Designing a minibinder against a Niabella AraC family protein

The target is a protein from Niabella that contains an AraC family ligand binding domain. The sequence used here may be a single domain of it.

Target sequence: MPRQVIRVCQDQQLLSNLYVTDIGYYPRAAFHFREREHGCSQHILIYCTGGKGWAIIAGNKLTIKEGEYLVIPADVKHRYGADEDQPWSIYWAHFNGVSSGNFIELLLKNCIHHVGSAIYNEKRTILFDDIYRTLESGYSVDHLFYLNMMFSSYLGTFCFPQFLNPPYQEEKARLISLLNTCRSILWKR

The site is a set of strands and loops rich in aromatic residues and arginines, with a helix at one side. A 63-residue minibinder meets it with a helix, two strands and a C-terminal tail.

Starting binder: MRLRLTEAQLRAIERVASPPASLVDAALAVKDEDGNDVYLVVEKRGDRVSYRLVPPEDADFLA

Co-folded model of the target and the binder:
């Protein structure tokens, strides 16, 4: 997000507690690598949906594989990257806010050494896609309020997975196949 | 700036830039001609592919 938009988030009472700064999706991210000696000023959430990656945080070497997520608090030194042979596919978000540390504590509650498990649920991907498309459409105050509510819900799917409805195994497989078909048609445009 | 790209890196860039992807982002760690790290950001929106080189000191917004 542009610096001017970030300033709006910081100055608005309903936005200043928690706001997304940047998001993306890297499918099969070959040669993805980051190193931040002094950390990043934003918190980072990385959700792996395919392949695997690695991270080094506080001297611990971690593997992040499909169905896992990585939580990196702001200002924490880190390195991470895609596996050379099976590069990860990741949904990632950078976020901040005066209460964002409390959301990090909730996320870390389900983690072992910054890595947690997130069983596949289509609600999580649908929420991410909605947030992403809203950011692509504009930065009006209404867009930012909507994003704040949707991003809080997105974090909730990692913090409180017990409230997610488990999909039927057969219907889940059929729905994933249909979604992949629709996604393939859209990507050809 | 000039880049030193391996054949594997070229294939990875080509995969992102080629159909069927219509909305795909990528951020590759590559080398310039002096061996320094730089991030190659590839963005595909429909038929358009854009390339941007982002030095590490300016890349905090990228995962």
């Amino acid at each position: 997000m542009p610096r001017q938009v970030i300033r709006v988030c910081q100055d608005q009472q309903l936005l200043s507690n928690l706001y997304v700064t940047d998001i993306g999706y890297y499918p099969r991210a070959a040669f993805h690598f980051r190193e931040r000696e002094h950390g990043c000023s934003q918190h980072i959430l990385i959700y792996c949906t395919g392949g695997k990656g690695w991270a080094i945080i506080a001297g611990n070497k971690l593997t992040i594989k499909e169905g896992e997520y990585l939580v990196i608090p702001a200002d924490v030194k880190h390195r991470y990257g895609a596996d050379e042979d099976q590069p990860w596919s990741i949904y990632w978000a950078h976020f901040n806010g005066v209460s964002s540390g409390n959301f990090i504590e909730l996320l870390l509650k389900n983690c072992i050494h910054h890595v947690g498990s997130a069983i596949y649920n289509e609600k999580r991907t649908i929420l991410f896609d909605d947030i992403y498309r809203t950011l692509e459409s504009g930065y009006s105050v209404d867009h930012l309020f909507y994003l704040n509510m949707m991003f809080s819900s997105y974090l909730g799917t990692f913090c409180f997975p017990q409230f997610l409805n488990p999909p039927y195994q057969e219907e889940k497989a059929r729905l994933i196949s249909l979604l992949n078909t629709c996604r393939s048609i859209l990507w050809k445009r | 700036m000039r880049l030193r790209l391996t054949e594997a890196q070229l294939r990875a860039i080509e995969r992102v830039a080629s159909p069927p992807a219509s909305l795909v982002d990528a951020a590759l760690a590559v080398k310039d001609e002096d061996g320094n790290d730089v991030y190659l950001v590839v963005e595909k929106r429909g038929d358009r592919v854009s390339y941007r080189l982002v030095p590490p000191e300016d890349a905090d917004f990228l995962a």

All structures and binding outcomes below are computed predictions, not measurements. Each step mutates the incumbent, meaning the best design so far, and its mutations are kept only if the variant takes over.

1. What does S22E/D60M do to the interaction? Both positions lie in binder loops: Ser22 has no steady contact, while Asp60 forms a salt bridge with target Arg36 and backbone hydrogen bonds to Arg36 and His94. The interaction is predicted to loosen. The variant has no reliable placement on the target. Losing the salt bridge is a plausible cause, though the two mutations are not separated.

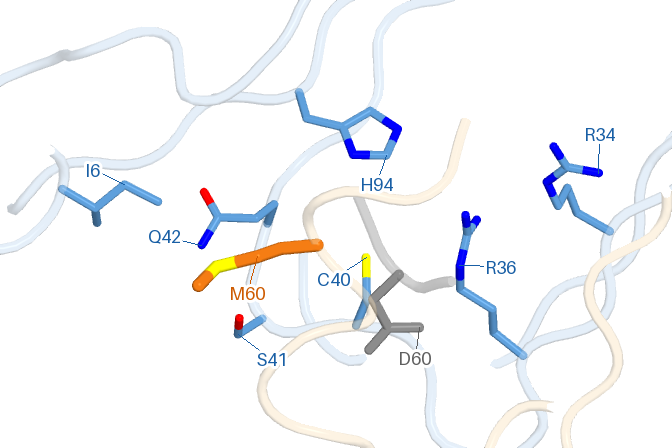
D60M near target Arg36, Ser41 and His94, with the old side chain gray, the new one orange and target residues blue. Here and below, any dashes link polar atoms that lie close in one sampled model; only those that persist from model to model count as bonds in the text.

2. Does A63P make a stronger binder, a weaker one, or no difference? Ala63 ends the binder, resting on target Trp92 and hydrogen bonding through its backbone to His32. The prediction is a weaker binder. Its position on the target is uncertain, so the contacts offer no explanation.

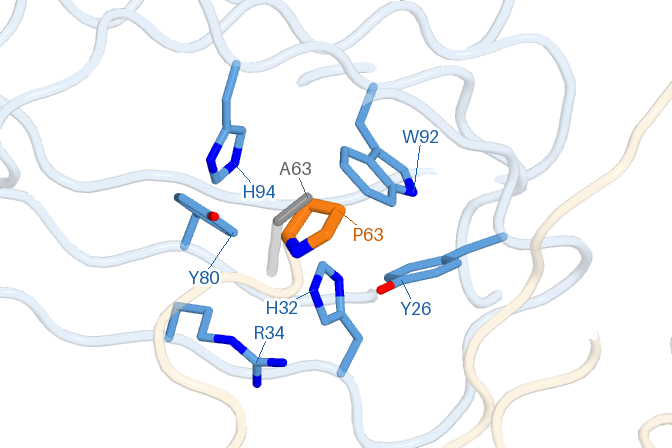
A63P among target Tyr26, His32, Arg34 and Trp92.

3. Does the Q9T variant bind more poorly or more strongly than the incumbent? Gln9, in the binder's helix, lies against target Phe31. The variant is expected to bind more poorly, and no dependable complex emerges. Threonine is shorter and branches near the backbone, so it may reach the ring less well or unsettle the helix.

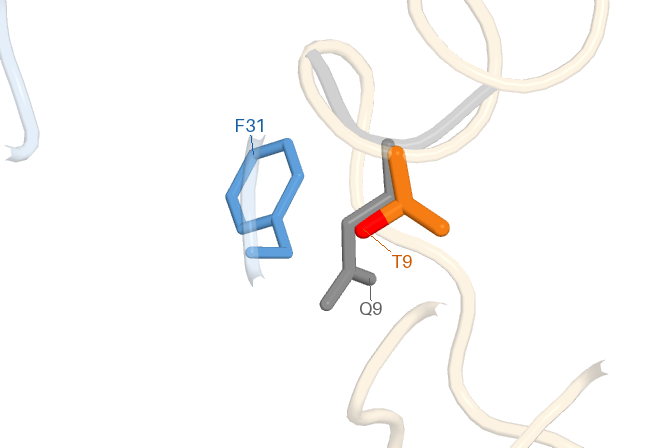
Q9T beside target Phe31, with the variant laid onto the earlier design's pose.

4. What is the effect of F61M? Phe61, in the binder's tail, only grazes target Asp22, Trp92 and His94. Negative, by prediction, with no clear binding mode. Such light contacts explain little, although a flat ring may suit this spot better than a flexible chain.

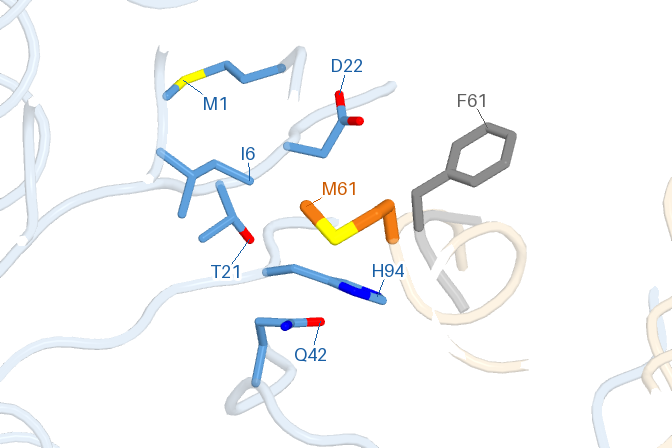
F61M near target Asp22, Gln42 and His94.

5. How would you characterise A8R/P20A/A21V? Ala8 in the binder's helix touches target Phe31, while loop residues Pro20 and Ala21 make no lasting contact. It is unfavourable: modelled binding suffers, and the starting design remains the incumbent. The variant cannot be placed with confidence. Arginine might crowd Phe31, or the loop might change shape, but no single mutation can be blamed.

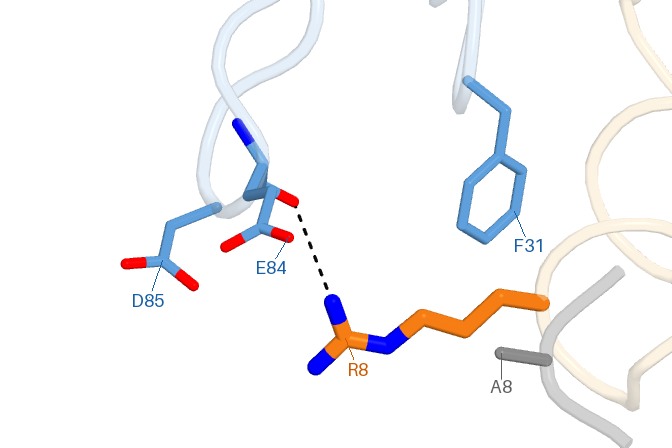
A8R near target Phe31, Glu84 and Asp85.

6. What would you expect R15E/L23F to do, if anything? Arg15 in the binder's helix hydrogen bonds to the backbone of target Arg28, bringing two positive charges close, and Leu23 in the first strand leans on target Tyr132. Binding is predicted to strengthen greatly, and the variant becomes the incumbent. Glu15 forms a salt bridge with Arg28, and Phe23 contacts target Tyr25, Phe128 and Tyr132. Binder Asp25 also shifts from target Tyr26 toward Gly24, Tyr25 and Tyr132. Replacing repulsion with attraction and filling an aromatic patch could both help, in unknown shares.

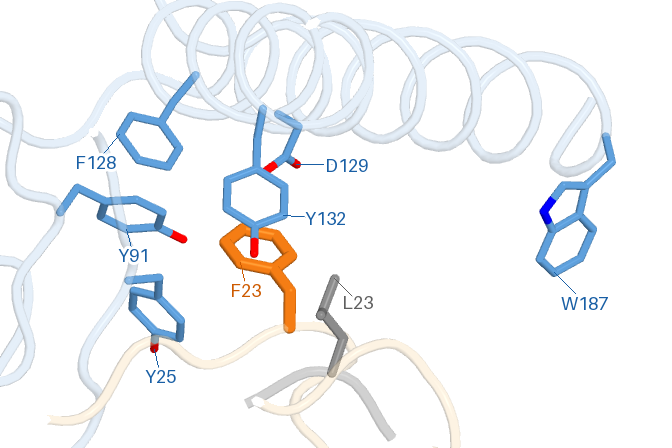
L23F among target Tyr25, Phe128 and Tyr132.

7. What does Y39W do to the interaction? Tyr39, in the binder's second strand, lies along target Arg34 and hydrogen bonds to it and to the backbone of Phe33. The computed interaction loosens. Tryptophan still touches Arg34 but makes neither bond, and binder Ala29 loses its backbone pairing with target Phe31. The tyrosine hydroxyl probably matters, and the larger ring may displace its neighbours.

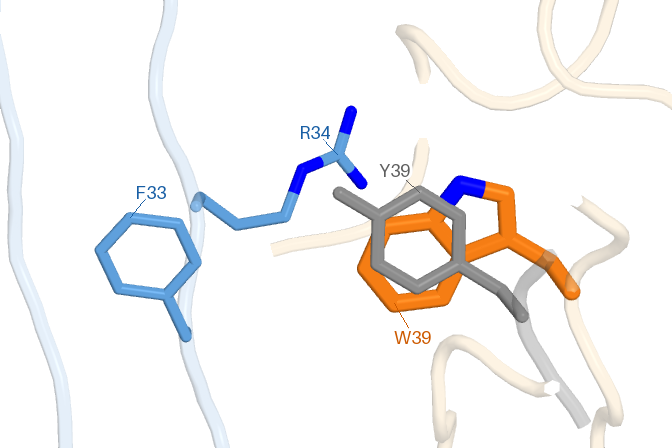
Y39W beside target Phe33 and Arg34.

8. Where does E15L/D25N belong: stronger binder, weaker binder or no change? Binder Glu15 pairs with target Arg28. Asp25, in the first strand, touches target Gly24 and hydrogen bonds to Tyr132 and the backbone of Tyr25. The variant is predicted to be a much weaker binder, with no trustworthy bound arrangement. Each mutation removes a negative charge from a polar contact, and either could be responsible.

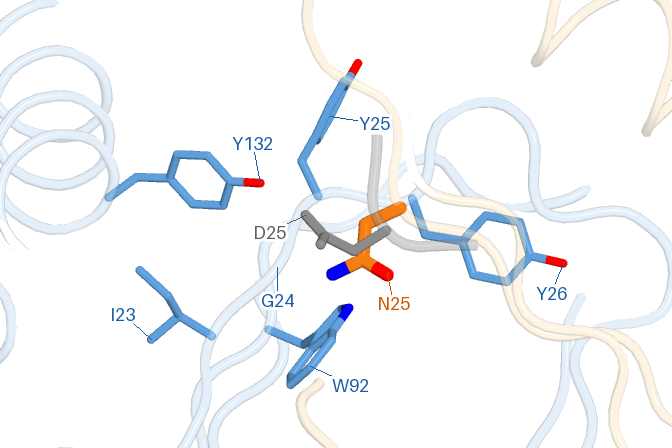
D25N near target Gly24, Tyr25 and Tyr132, with the variant laid onto the earlier design's pose.

9. What would you tell a colleague who asks how D25Y compares with the incumbent? Here only binder Asp25 changes, with its hydrogen bonds to target Tyr25 and Tyr132. The variant is expected to bind far more poorly. Its placement is unresolved, but a bulky ring probably cannot stand in for a compact carboxylate so close to the target's backbone.

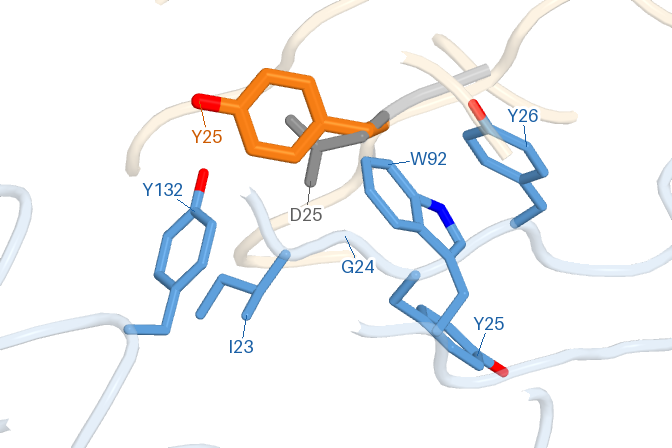
D25Y among target Gly24, Tyr25, Trp92 and Tyr132.

10. What, briefly, is the effect of R45Y? Arg45, in the binder's second strand, reaches the target's helix, hydrogen bonding to Tyr132 and forming a salt bridge with Glu136. The predicted effect is strongly negative. Tyrosine rests against target Tyr132, Arg133 and Glu136 without either bond, and binder Asp25 loses its hold on Tyr132, though it gains a backbone bond to Trp92. Arginine seems to support a polar network that packing cannot replace.

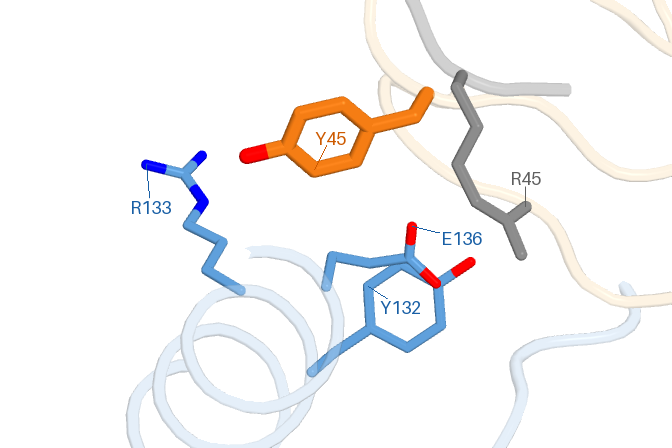
R45Y beside target Tyr132, Arg133 and Glu136.

11. How would you describe the effect of F61H? In the incumbent, binder Phe61 sits against target Asp22. It is favourable: computed binding improves, and His61 is carried forward. Histidine keeps the contact and adds a hydrogen bond to Asp22. The tail gains backbone bonds to target His94 and Arg34, and binder Asp25 gains one to Trp92, while side-chain bonds to the backbone of target Tyr25 and Phe33 lapse. A ring that can donate a hydrogen bond probably suits the carboxylate better than phenylalanine or methionine does.

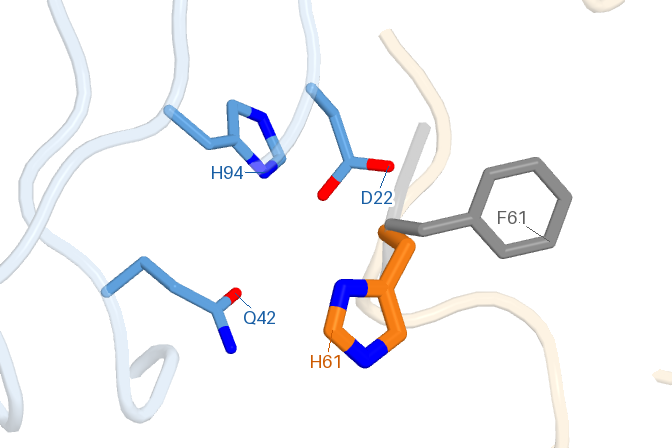
F61H beside target Asp22, Gln42 and His94.

12. What does D25T/A26E do to the interaction? Binder Asp25 now hydrogen bonds to target Tyr25, Trp92 and Tyr132, and its strand neighbour Ala26 touches target Tyr26. The modelled interaction loosens sharply. Thr25 only brushes the surface, Glu26 contacts target Tyr26, Pro27 and Ala29, and binder Ala27 loses its backbone bond to Tyr26. The missing Asp25 bonds are a likely cause, though the larger residue at 26 may contribute.

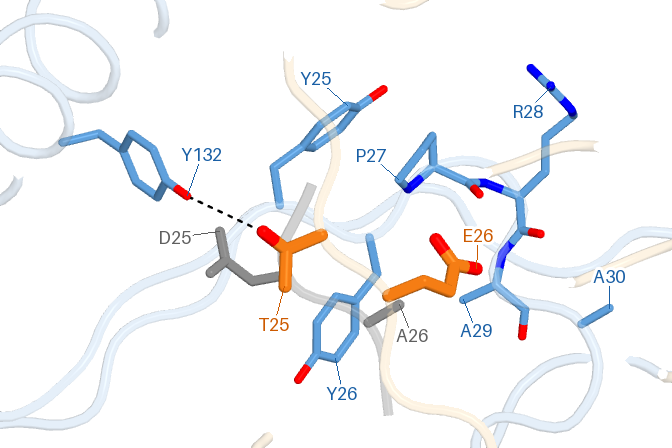
D25T/A26E near target Tyr25, Tyr26, Pro27 and Tyr132.

13. Is A21L/R45Y/A63S stronger, weaker or unchanged? Binder Ala21 now touches target Tyr25, Arg45 bonds to target Tyr132 and Glu136, and Ala63 meets target His32, Arg34 and Trp92. The prediction is a far weaker binder that finds no convincing position. R45Y is costly alone in step 10 and may be again, which leaves the other two mutations unjudged.

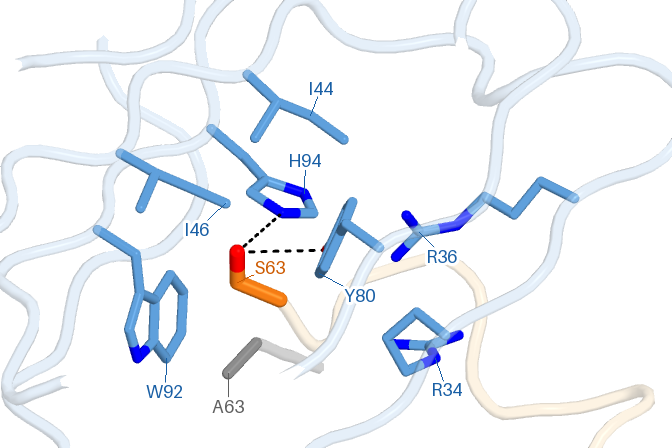
A63S near target Arg34, Tyr80, Trp92 and His94.

14. What, if anything, should D25S do to binding strength? Binder Asp25 fits against target Gly24, Trp92 and Tyr132 and pairs with the backbone of Tyr25. Binding is expected to weaken greatly. Serine hydrogen bonds to the Tyr25 backbone but gives up the other contacts, and binder Val16 and Ala26 come away from target Tyr26. With both tyrosine and serine faring badly, the position appears to need aspartate's particular reach and charge.

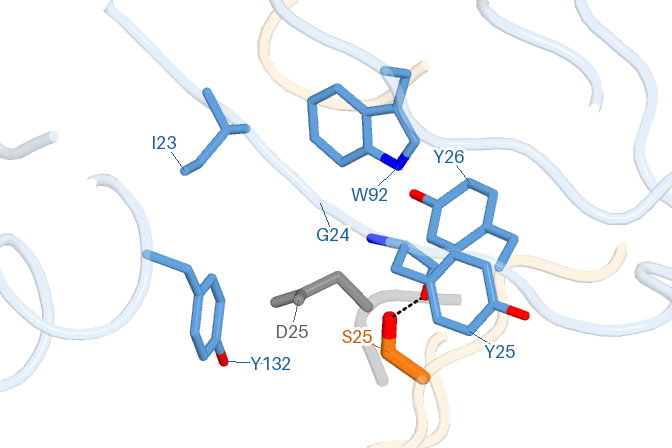
D25S among target Gly24, Tyr25, Trp92 and Tyr132.

15. In your opinion, does the A63P variant bind more poorly or more strongly than the present incumbent? Binder Ala63 rests on target Trp92, with backbone bonds to His32 and Arg34. The variant is predicted to bind more strongly, and it takes over. Proline touches both target Tyr26 and Trp92 and keeps the His32 bond, although binder Leu62 loses its bond to His94. Its ring probably fills space between the aromatic side chains. The same mutation loses in step 2, so its benefit seems to depend on the mutations adopted since.

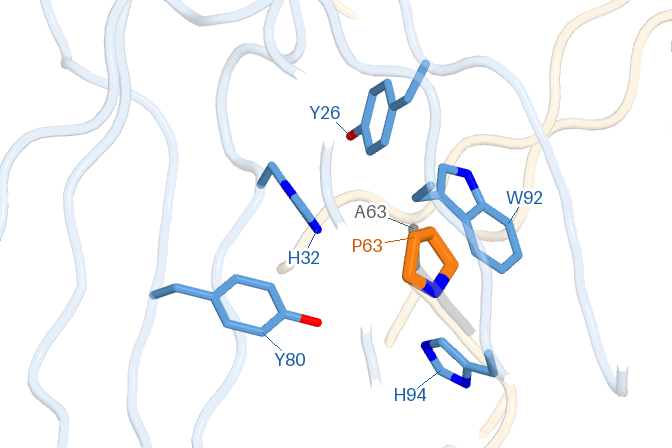
A63P among target Tyr26, His32 and Trp92.

16. In a word or two, what is the effect of A26V? Ala26, in the binder's first strand, lies against target Tyr26. Very negative, according to the prediction. No credible bound structure results, so the reason is tentative: valine generally suits strands, but its extra methyl groups may not fit against this ring.

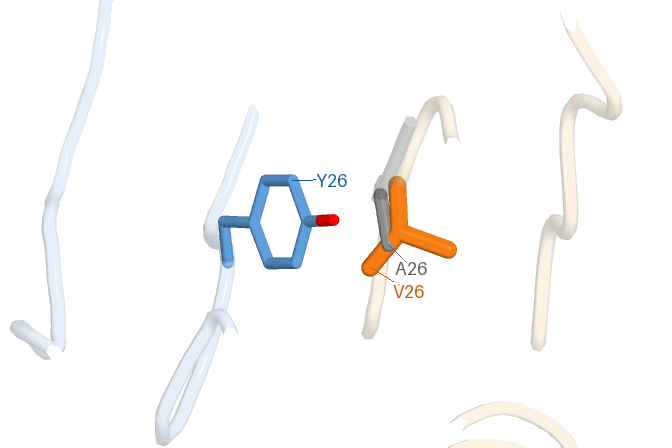
A26V beside target Tyr26.

17. How would you characterise E15Y/A27Y/P63K? Binder Glu15 pairs with target Arg28, Ala27 bonds through its backbone to target Tyr26, and Pro63 nestles against Tyr26 and Trp92. It is highly unfavourable: predicted binding suffers, and the binder's position is left in doubt. The lost salt bridge, added bulk in the strand and a charge in place of proline could each contribute.

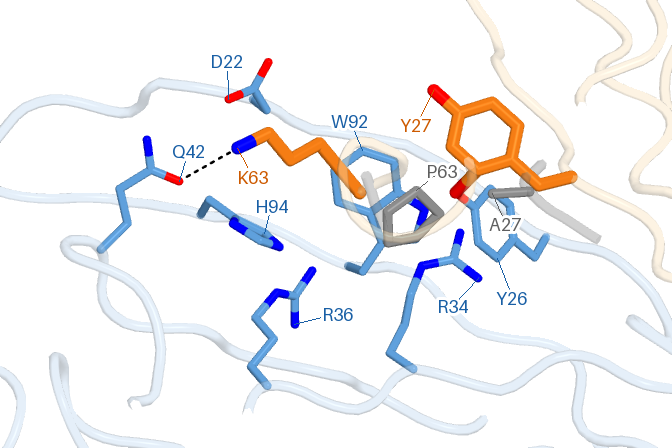
A27Y/P63K near target Tyr26, Arg34, Trp92 and His94.

18. What would you expect of V16Q/P19N/S22E? Val16 in the binder's helix touches target Tyr26 and Pro27, while loop residues Pro19 and Ser22 have no stable partner. Binding is predicted to strengthen, and all three mutations are kept. Gln16 retains the packing and adds hydrogen bonds to the backbone of target Pro27 and Arg28, Asn19 touches Pro27, and Glu22 forms a salt bridge with target Arg133. The new polar contacts plausibly help, but none is isolated, and S22E is also part of the losing pair in step 1.

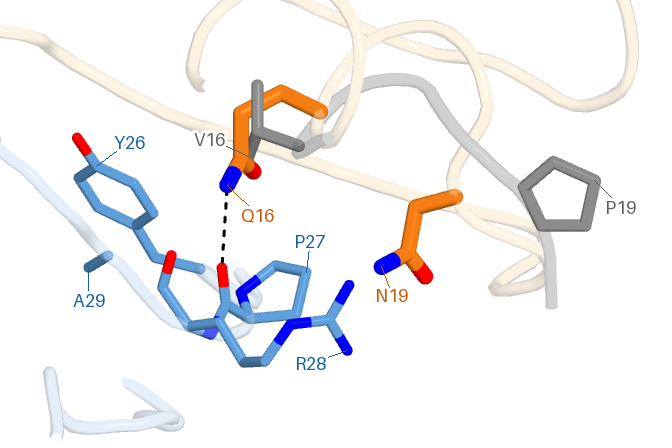
V16Q/P19N near target Tyr26, Pro27 and Arg28.

The best design overall is the one from step 18, carrying R15E/V16Q/P19N/S22E/L23F/F61H/A63P. It is predicted to bind far better than the start, and its interface is modelled with confidence.

Final binder: MRLRLTEAQLRAIEEQASNPAEFVDAALAVKDEDGNDVYLVVEKRGDRVSYRLVPPEDADHLP

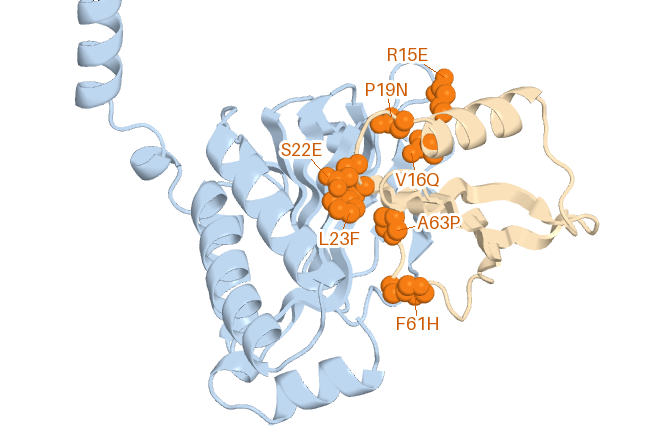
The final complex, with the target pale blue, the binder pale orange and side chains that differ from the start as orange spheres.

The predictions favour a binder whose first strand lies close along target Gly24, Tyr25 and Tyr26. Binder Asp25 is central, with Ala26 staying small beside it, and Asp25 and Arg45 both hydrogen bond to target Tyr132. Elsewhere they favour a tyrosine at binder position 39 to bond with target Arg34, and glutamine over threonine at 9, against target Phe31. In the tail, they prefer histidine at 61 facing target Asp22 and, in the improved background, proline at 63 against target Tyr26 and Trp92.

Around this core, the favoured design matches charges: binder Glu15, Glu22 and Asp60 meet target Arg28, Arg133 and Arg36, and binder Arg45 meets target Glu136. It also has an aromatic ring at 23 and a hydrogen bonding amide at 16. The evidence for positions 15, 16, 22, 23 and 60 comes only from combined mutations, so it is less certain.

The predictions argue most firmly against replacing binder Asp25, enlarging Ala26 or trading the charge of Arg45 for an aromatic ring. They also discourage tryptophan at 39 and methionine at 61.